Client: The target is a DUF6883 domain-containing protein from Methylobacteriaceae, possibly just one domain of it.

Its sequence is: MIDEGWWPVLEIPDGKLVDYLLNPEHPTGGPKARFFLSFGFDRSRPQELGRALLAQADALYGTEALRLVQVDGRVRLVVEGPIAAPDGRRPRVRVVWQQQAAIAWRLITAVPLTR

The starting nanobody is: QVQLVESGGGLVQAGGSLRLSCAASGRPASKYNMGWYRQAPGKQRELVAAITVDGTTEYGDFVKGRFTISRGNAKNTVYLQMNSLSVEDTAVYYCAATPPFKIDSGLRWYGFFIYWGQGTQVTVSS

The two are predicted to dock like this:
């Protein structure tokens, strides 16, 4: 598990918020974007989603809701739990980060949890 | 979760100085990028100063070298030293924190603060 004395640096790649997670026209991300937009997130204010994703990871750090898994030889950090939406709701979301260096983790995707 | 409490605000004459303090609890301030924001009546909240975990600083354009953000590791505290104050600096000043992160999209990292204190009033009289 992640050591409390060690604090990961989370990376949000260029375009991940605006061009993917908040873009309802994205070929594979469109359904994800429509989900976030339906809770009041807005492509013109991508920082709101970015803040929500960072807050989720920080709030769940050191708990069972944050776990390490291997996918195709790469280590991923999977965080499952609520995020604070602009419309006041708290939808549950699985957020996946992939290890880029010892303490650096890059946002891969965020998807709604059905349960 | 980190809780933030500001102190050190008050009434000061124009040209004077004031030092604001932000005490973090629950988690160490040293693990967060930290910042100071202010909001005057009828205005939007605006960046005053921010400092990363590695010590890189950013300042709002209006600061013009008058203010300095710094960390006090032993006390889990962040400071804002404010010099050469003018009536235009009158506002509620807020301490803020966010976990360290990187973003490449042209968005500024100090737009991502997620924890906020309740604020401390600074009033500058002429």
């Amino acid at each position: 598990m992640i050591d409390e004395g060690w604090w990961p640096v989370l990376e949000i790649p260029d375009g991940k918020l605006v061009d993917y997670l908040l873009n309802p026209e994205h070929p594979t991300g469109g359904p994800k974007a429509r989900f976030f937009l339906s809770f009041g997130f807005d492509r013109s204010r991508p920082q709101e989603l970015g803040r929500a994703l960072l807050a989720q990871a920080d709030a769940l750090y050191g708990t069972e809701a944050l776990r390490l898994v291997q996918v195709d030889g790469r280590v991923r950090l999977v965080v499952e739990g609520p995020i604070a939406a602009p419309d006041g709701r708290r939808p549950r979301v699985r957020v996946v980060w992939q290890q880029q260096a010892a303490i650096a983790w890059r946002l891969i995707t965020a998807v709604p949890l059905t349960r | 979760q980190v809780q933030l409490v500001e102190s050190g605000g008050g009434l000061v004459q124009a040209g004077g100085s004031l030092r604001l303090s932000c005490a973090a609890s629950g988690r160490p301030a040293s693990k967060y990028n930290m910042g100071w924001y202010r909001q005057a009546p009828g205005k939007q909240r605006e960046l005053v100063a921010a400092i990363t975990v590695d010590g890189t600083t950013e300042y709002g354009d209006f600061v013009k070298g008058r203010f300095t953000i710094s960390r006090g590791n032993a006390k889990n505290t962040v400071y804002l030293q404010m010099n050469s104050l003018s009536v235009e600096d009158t506002a509620v000043y807020y301490c803020a924190a966010t976990p360290p992160f990187k973003i490449d999209s042209g968005l500024r990292w100090y737009g991502f603060f997620i924890y906020w204190g309740q604020g401390t009033q600074v009033t500058v009289s002429s």

Where is the site?

Consultant: It spans the target's loop around Trp7, a strand from Val9 to Pro13, and helical residues including Asp14, Arg51, Leu54 and Asp58. The nanobody meets it with CDR1 and CDR3. Numbering is sequential along each chain, with no antibody scheme. Every structure and binding outcome here comes from computation rather than experiment. Each mutant is compared with the reference, the best design so far.

Client: What happens with glutamate in place of the binder's Arg27 and valine in place of Phe101?

Consultant: This mutant comes out far behind in the prediction. In the reference, Arg27 forms a salt bridge with target Asp58 and rests on Trp7, while Phe101 touches target Leu10 and Leu54. The mutant has no reliable placement. Repulsion between glutamate and Asp58 is a plausible cause, though the changes are not separated.

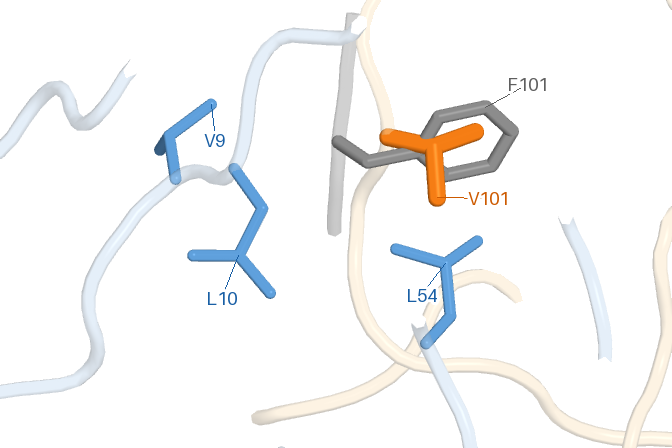
Valine (orange) in place of Phe101 (gray), overlaid on the reference pose, with target Val9, Leu10 and Leu54 in blue. These views use one predicted model apiece and draw its polar contacts as dashes; the description keeps to bonds found in a majority of the models.

Client: And glutamate in place of Gly111?

Consultant: That is predicted to strengthen binding, and it becomes the reference. This CDR3 position keeps its backbone hydrogen bond to target Arg51, and the new side chain adds one to target Gln47. Reaching a polar partner that glycine cannot probably explains the gain.

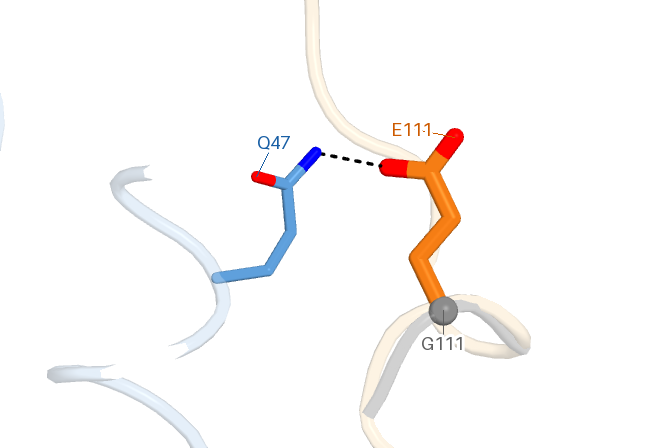
Glutamate in place of Gly111, with target Gln47.

Client: How about methionine in place of Lys102 and tyrosine in place of Phe113?

Consultant: The pair is predicted to weaken binding greatly. Lys102 makes backbone hydrogen bonds with target Leu10 and Ile12 and lies against Glu11, whereas Phe113 only grazes target Arg51. No dependable complex emerges. Losing a positive charge beside Glu11 may matter, but either change could be responsible.

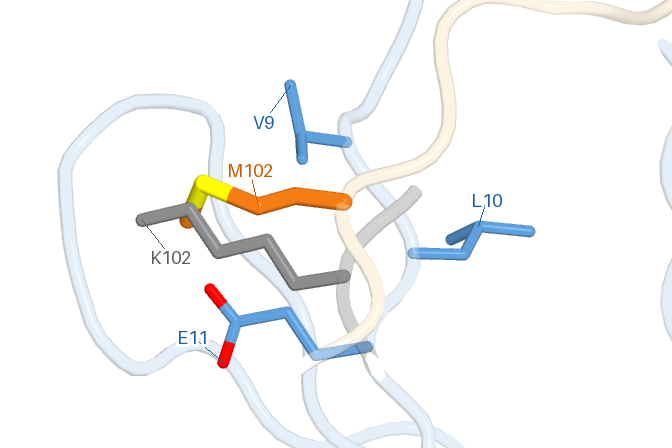
Methionine in place of Lys102, with target Val9, Leu10 and Glu11.

Client: What about histidine in place of Lys102, with glutamate in place of Ile114?

Consultant: It falls far behind in the prediction, with no trustworthy pose. Histidine is shorter than lysine and mostly neutral, so it may suit target Glu11 less well. Glutamate also brings a charge to where Ile114 makes nonpolar contact with target Arg51 and Ala55.

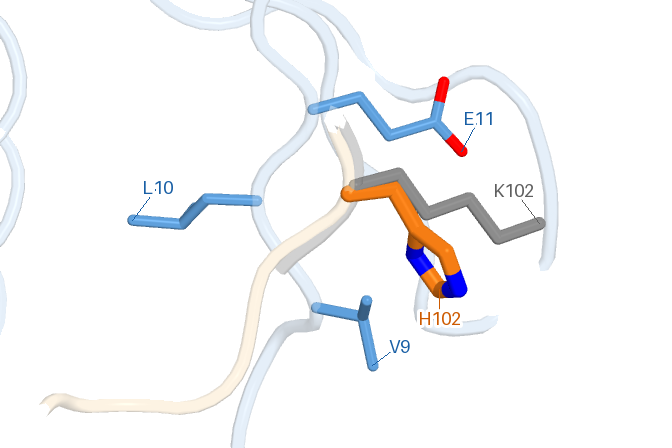
Histidine in place of Lys102, beside target Val9, Leu10 and Glu11.

Client: And glycine in place of Tyr32, with leucine in place of Phe101?

Consultant: Predicted binding is much weaker. Glycine gives up the CDR1 tyrosine's hydrogen bond and packing with target Asp58, and binder Pro99 loses that partner too. Leucine keeps target Leu54 but not Leu10. New contacts elsewhere, with target Trp7, Val9 and Tyr61, apparently cannot compensate.

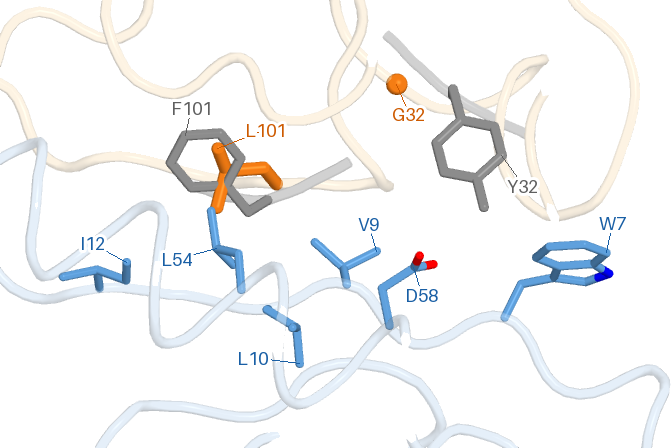
Leucine in place of Phe101 and glycine in place of Tyr32, with target residues including Leu10, Leu54 and Asp58.

Client: What does tyrosine do in place of both Ser105 and Phe113?

Consultant: It puts the mutant far behind in the prediction. The small Ser105 hydrogen-bonds to target Asp14 in the reference, and a bulky ring may not fit there. The mutant cannot be placed with confidence, however, and the change at 113 could contribute despite that position's marginal contact.

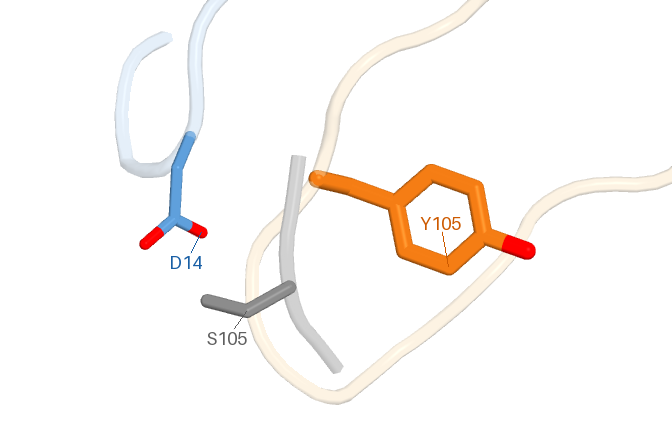
Tyrosine in place of Ser105, with target Asp14.

Client: How do phenylalanine in place of Arg27 and tyrosine in place of Leu107 fare?

Consultant: They are predicted to weaken binding sharply, leaving the pose uncertain. Phenylalanine cannot reproduce arginine's salt bridge to target Asp58, and tyrosine adds bulk where Leu107 nestles against target Pro46 and Gln47. Either might disrupt the fit.

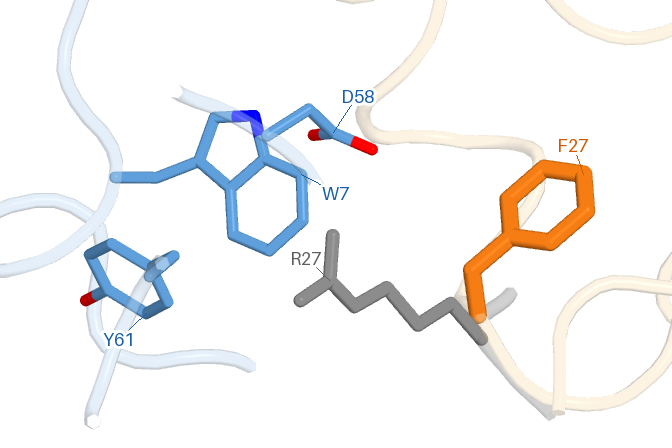
Phenylalanine in place of Arg27, overlaid on the reference pose, with target Trp7, Asp58 and Tyr61.

Client: And proline in place of Phe101, with glutamate in place of Asp104?

Consultant: This comes out far behind, with no convincing complex predicted. Proline removes the ring that meets target Leu10 and Leu54 and may distort the neighbouring backbone pairing. Glutamate lengthens a residue that already touches target Pro13 and hydrogen-bonds to the backbone of Asp14.

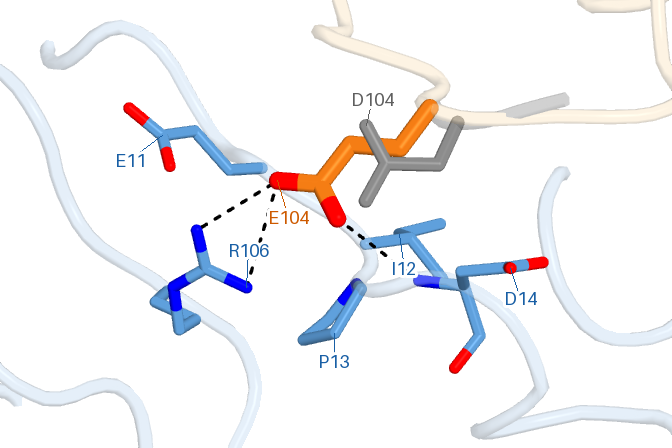
Glutamate in place of Asp104, with target Glu11 through Asp14 and Arg106.

Client: What about valine in place of Asp104 and serine in place of Arg108?

Consultant: The mutant comes out behind in the prediction. Valine still touches target Pro13 but loses Asp14, and binder Glu111 loses its bond to target Gln47. Those losses may explain the decline. Position 108 makes no consistent target contact either way, though an indirect effect is possible.

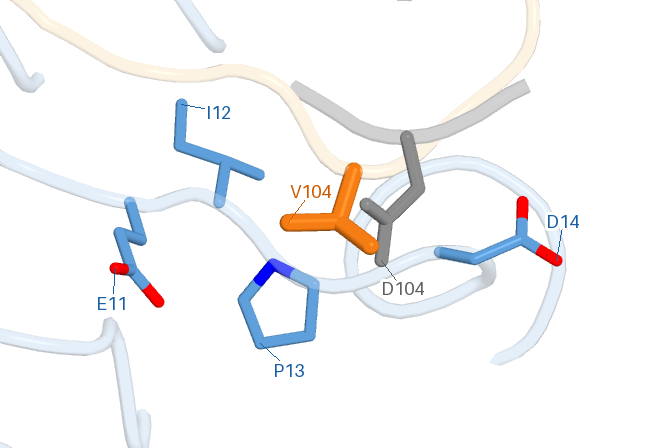
Valine in place of Asp104, with target Glu11 through Asp14.

Client: And methionine in place of Tyr115?

Consultant: That change alone is predicted to weaken binding greatly. Tyr115 both leans on target Asp58 and hydrogen-bonds to it. Methionine has neither the ring nor the hydroxyl, which may be why no reliable pose remains.

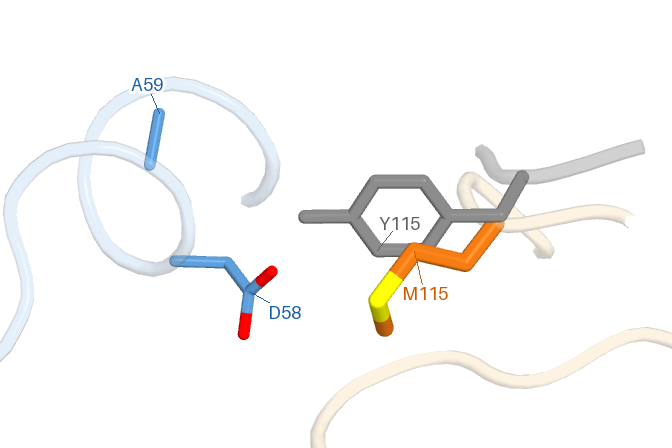
Methionine in place of Tyr115, with target Asp58 and Ala59.

Client: What follows from phenylalanine in place of Tyr32 and tyrosine in place of Asp104?

Consultant: A large drop in predicted binding. Without its hydroxyl, residue 32 no longer holds target Asp58. Tyr104 lies across target Glu11, Pro13 and Asp14 but lacks aspartate's hydrogen bond. Binder Arg27 and Glu111 also lose hydrogen bonds, so extra packing on target Trp7 and Val9 seems a poor trade.

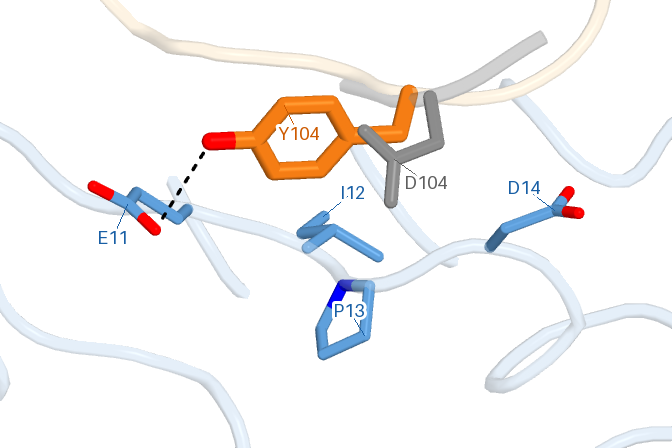
Tyrosine in place of Asp104, with target Glu11 through Asp14.

Client: How about glutamine in place of Ile114?

Consultant: It lands far behind in the prediction and has no well-defined pose. Isoleucine sits against target Arg51 and Ala55. As with glutamate here, a polar side chain probably makes a poor partner for alanine's methyl group and arginine's hydrocarbon stem.

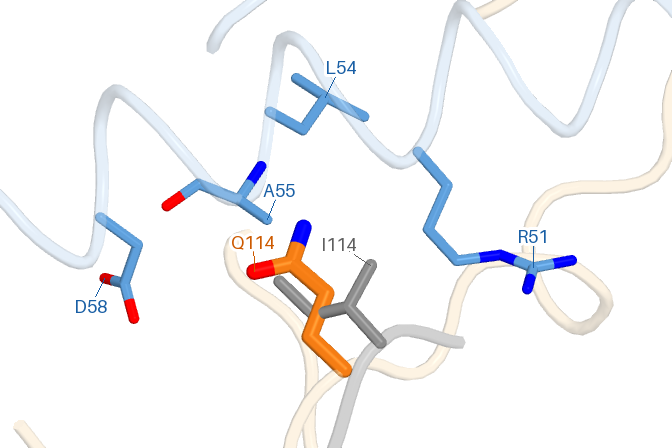
Glutamine in place of Ile114, with target Arg51, Leu54, Ala55 and Asp58.

Client: And valine in place of Phe101, with isoleucine in place of Asp104?

Consultant: Together they are predicted to strengthen binding greatly, and both join Glu111 in the reference. Val101 keeps target Leu54 and trades Leu10 for Ile12. Ile104 contacts target Glu11, Pro13 and Arg106, while its backbone pairs with those of Ile12 and Asp14. Binder Pro100 and Gly106 gain backbone hydrogen bonds to target Leu10 and Asp14, respectively.

Both new side chains are beta-branched, a shape that favors extended backbone, so they may help CDR3 zip along the target strand. Neither earns sole credit, but valine's presence here suggests that its earlier partner, glutamate at 27, is a liability.

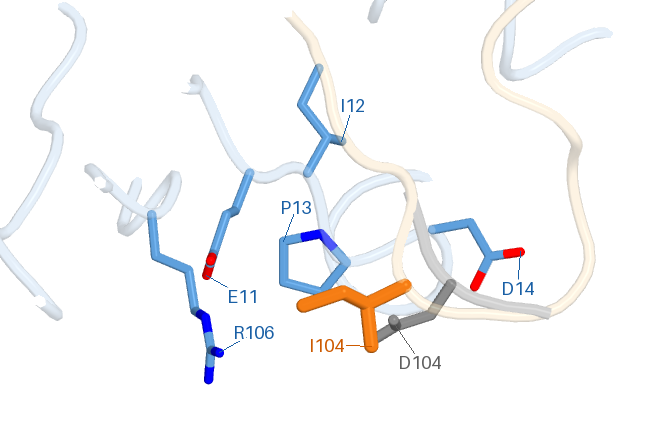
Isoleucine in place of Asp104, with target Glu11 through Asp14 and Arg106.

Client: What about valine in place of Glu111?

Consultant: Predicted binding weakens markedly. The backbone bond to target Arg51 survives, but valine's side chain cannot hydrogen-bond to Gln47. Binder Ile104, Gly106 and Leu107 also lose backbone bonds to target Ile12 or Asp14, suggesting that glutamate helps seat the wider loop.

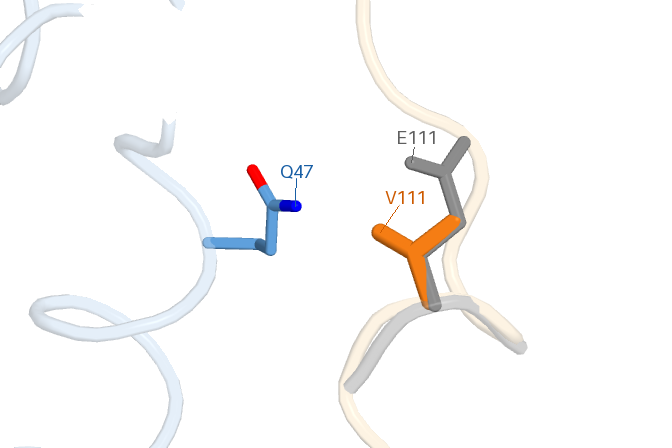
Valine in place of Glu111, with target Gln47.

Client: And alanine in place of Val101?

Consultant: This mutant comes out far behind in the prediction. Alanine still reaches target Leu54 but not Ile12. Elsewhere, CDR3 loses packing on target Trp7 and some backbone bonds to Asp14. A lone methyl group is probably too small for this hydrophobic patch.

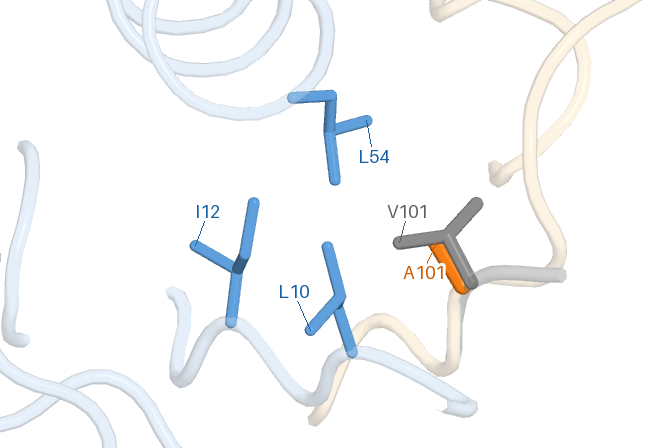
Alanine in place of Val101, with target Leu10, Ile12 and Leu54.

Client: How do leucine in place of Lys31 and glycine in place of Ser105 fare?

Consultant: They come out ahead in the prediction, and both enter the reference. In CDR1, residue 31 shifts from target Trp7 to Glu4 and Gly5, while binder Arg27 and Tyr32 also let go of Trp7. Residue 105 only brushes target Asp14 before and after. These contacts do not clearly explain the gain or say which change supplies it.

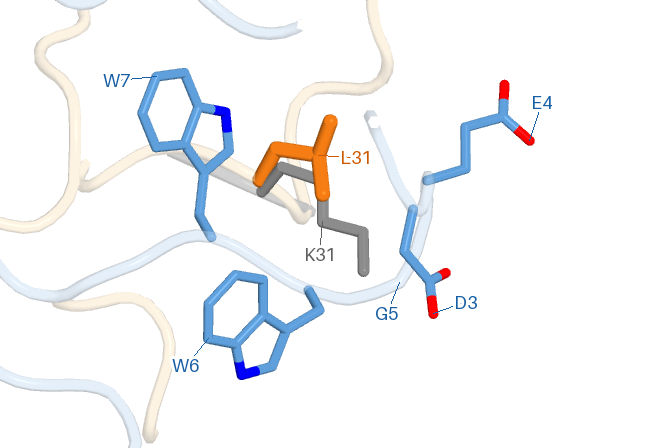
Leucine in place of Lys31, with target Asp3 through Trp7.

Client: And tyrosine in place of Glu111, with glutamine in place of Phe112?

Consultant: The pair is predicted to weaken binding greatly. Tyr111 keeps the backbone bond to target Arg51 but loses the bond to Gln47. Gln112 retains phenylalanine's contacts with target Gly50, Arg51 and Leu54 and adds a hydrogen bond to the Arg51 backbone, yet it loses Gln47, as does binder Leu107. Withdrawal from Gln47 is a likely cost, though the changes cannot be judged separately.

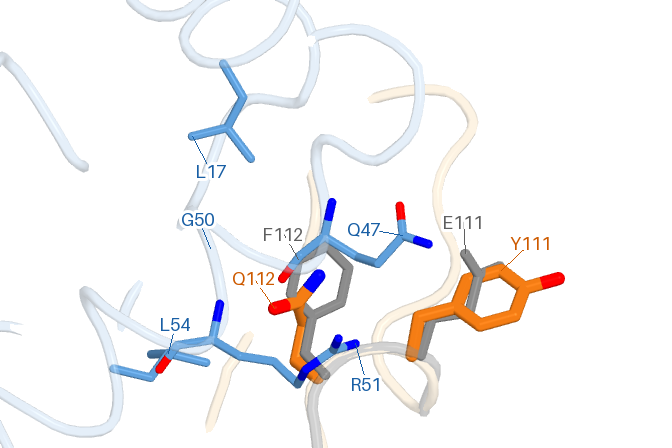
Glutamine in place of Phe112 and tyrosine in place of Glu111, with target Leu17, Gln47, Gly50, Arg51 and Leu54.

Client: Which design is best overall?

Consultant: The one carrying Leu31, Val101, Ile104, Gly105 and Glu111, which comes out far ahead of the start and has a confidently predicted interface.

Its sequence is: QVQLVESGGGLVQAGGSLRLSCAASGRPASLYNMGWYRQAPGKQRELVAAITVDGTTEYGDFVKGRFTISRGNAKNTVYLQMNSLSVEDTAVYYCAATPPVKIIGGLRWYEFFIYWGQGTQVTVSS

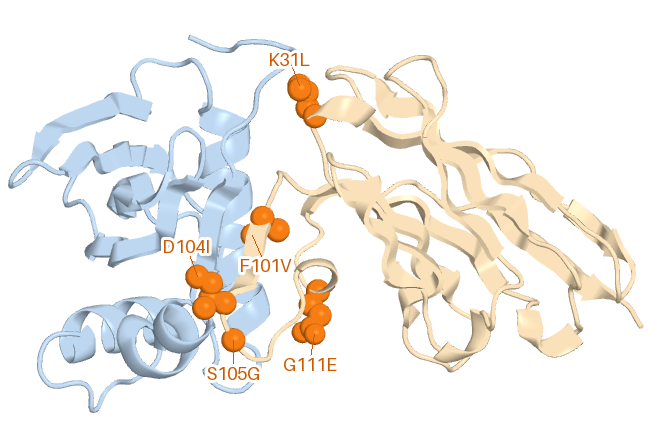
The final complex, with the target pale blue, the binder pale orange and side chains that differ from the start as orange spheres.

Client: So what does this target want from a binder?

Consultant: The predictions favor a CDR3 whose backbone pairs with the target from Leu10 to Asp14. That works best with beta-branched hydrophobic residues together at binder positions 101 and 104, and with Lys102 retained beside target Glu11.

On the helical face, they favor binder Glu111 reaching target Gln47, and nonpolar Phe112 and Ile114 covering the area around target Arg51 and Leu54. Target Asp58 is best served by a positive charge and tyrosine hydroxyls, from binder Arg27, Tyr32 and Tyr115. Binder Leu31 and Gly105 are favored as a pair.

The clearest things to avoid in the binder, each shown by a single change, are alanine at 101, valine at 111, glutamine at 114 and methionine at 115. Replacing Arg27, Tyr32, Lys102 or Phe112 also looks unfavorable in the predictions, though that evidence comes only from paired changes.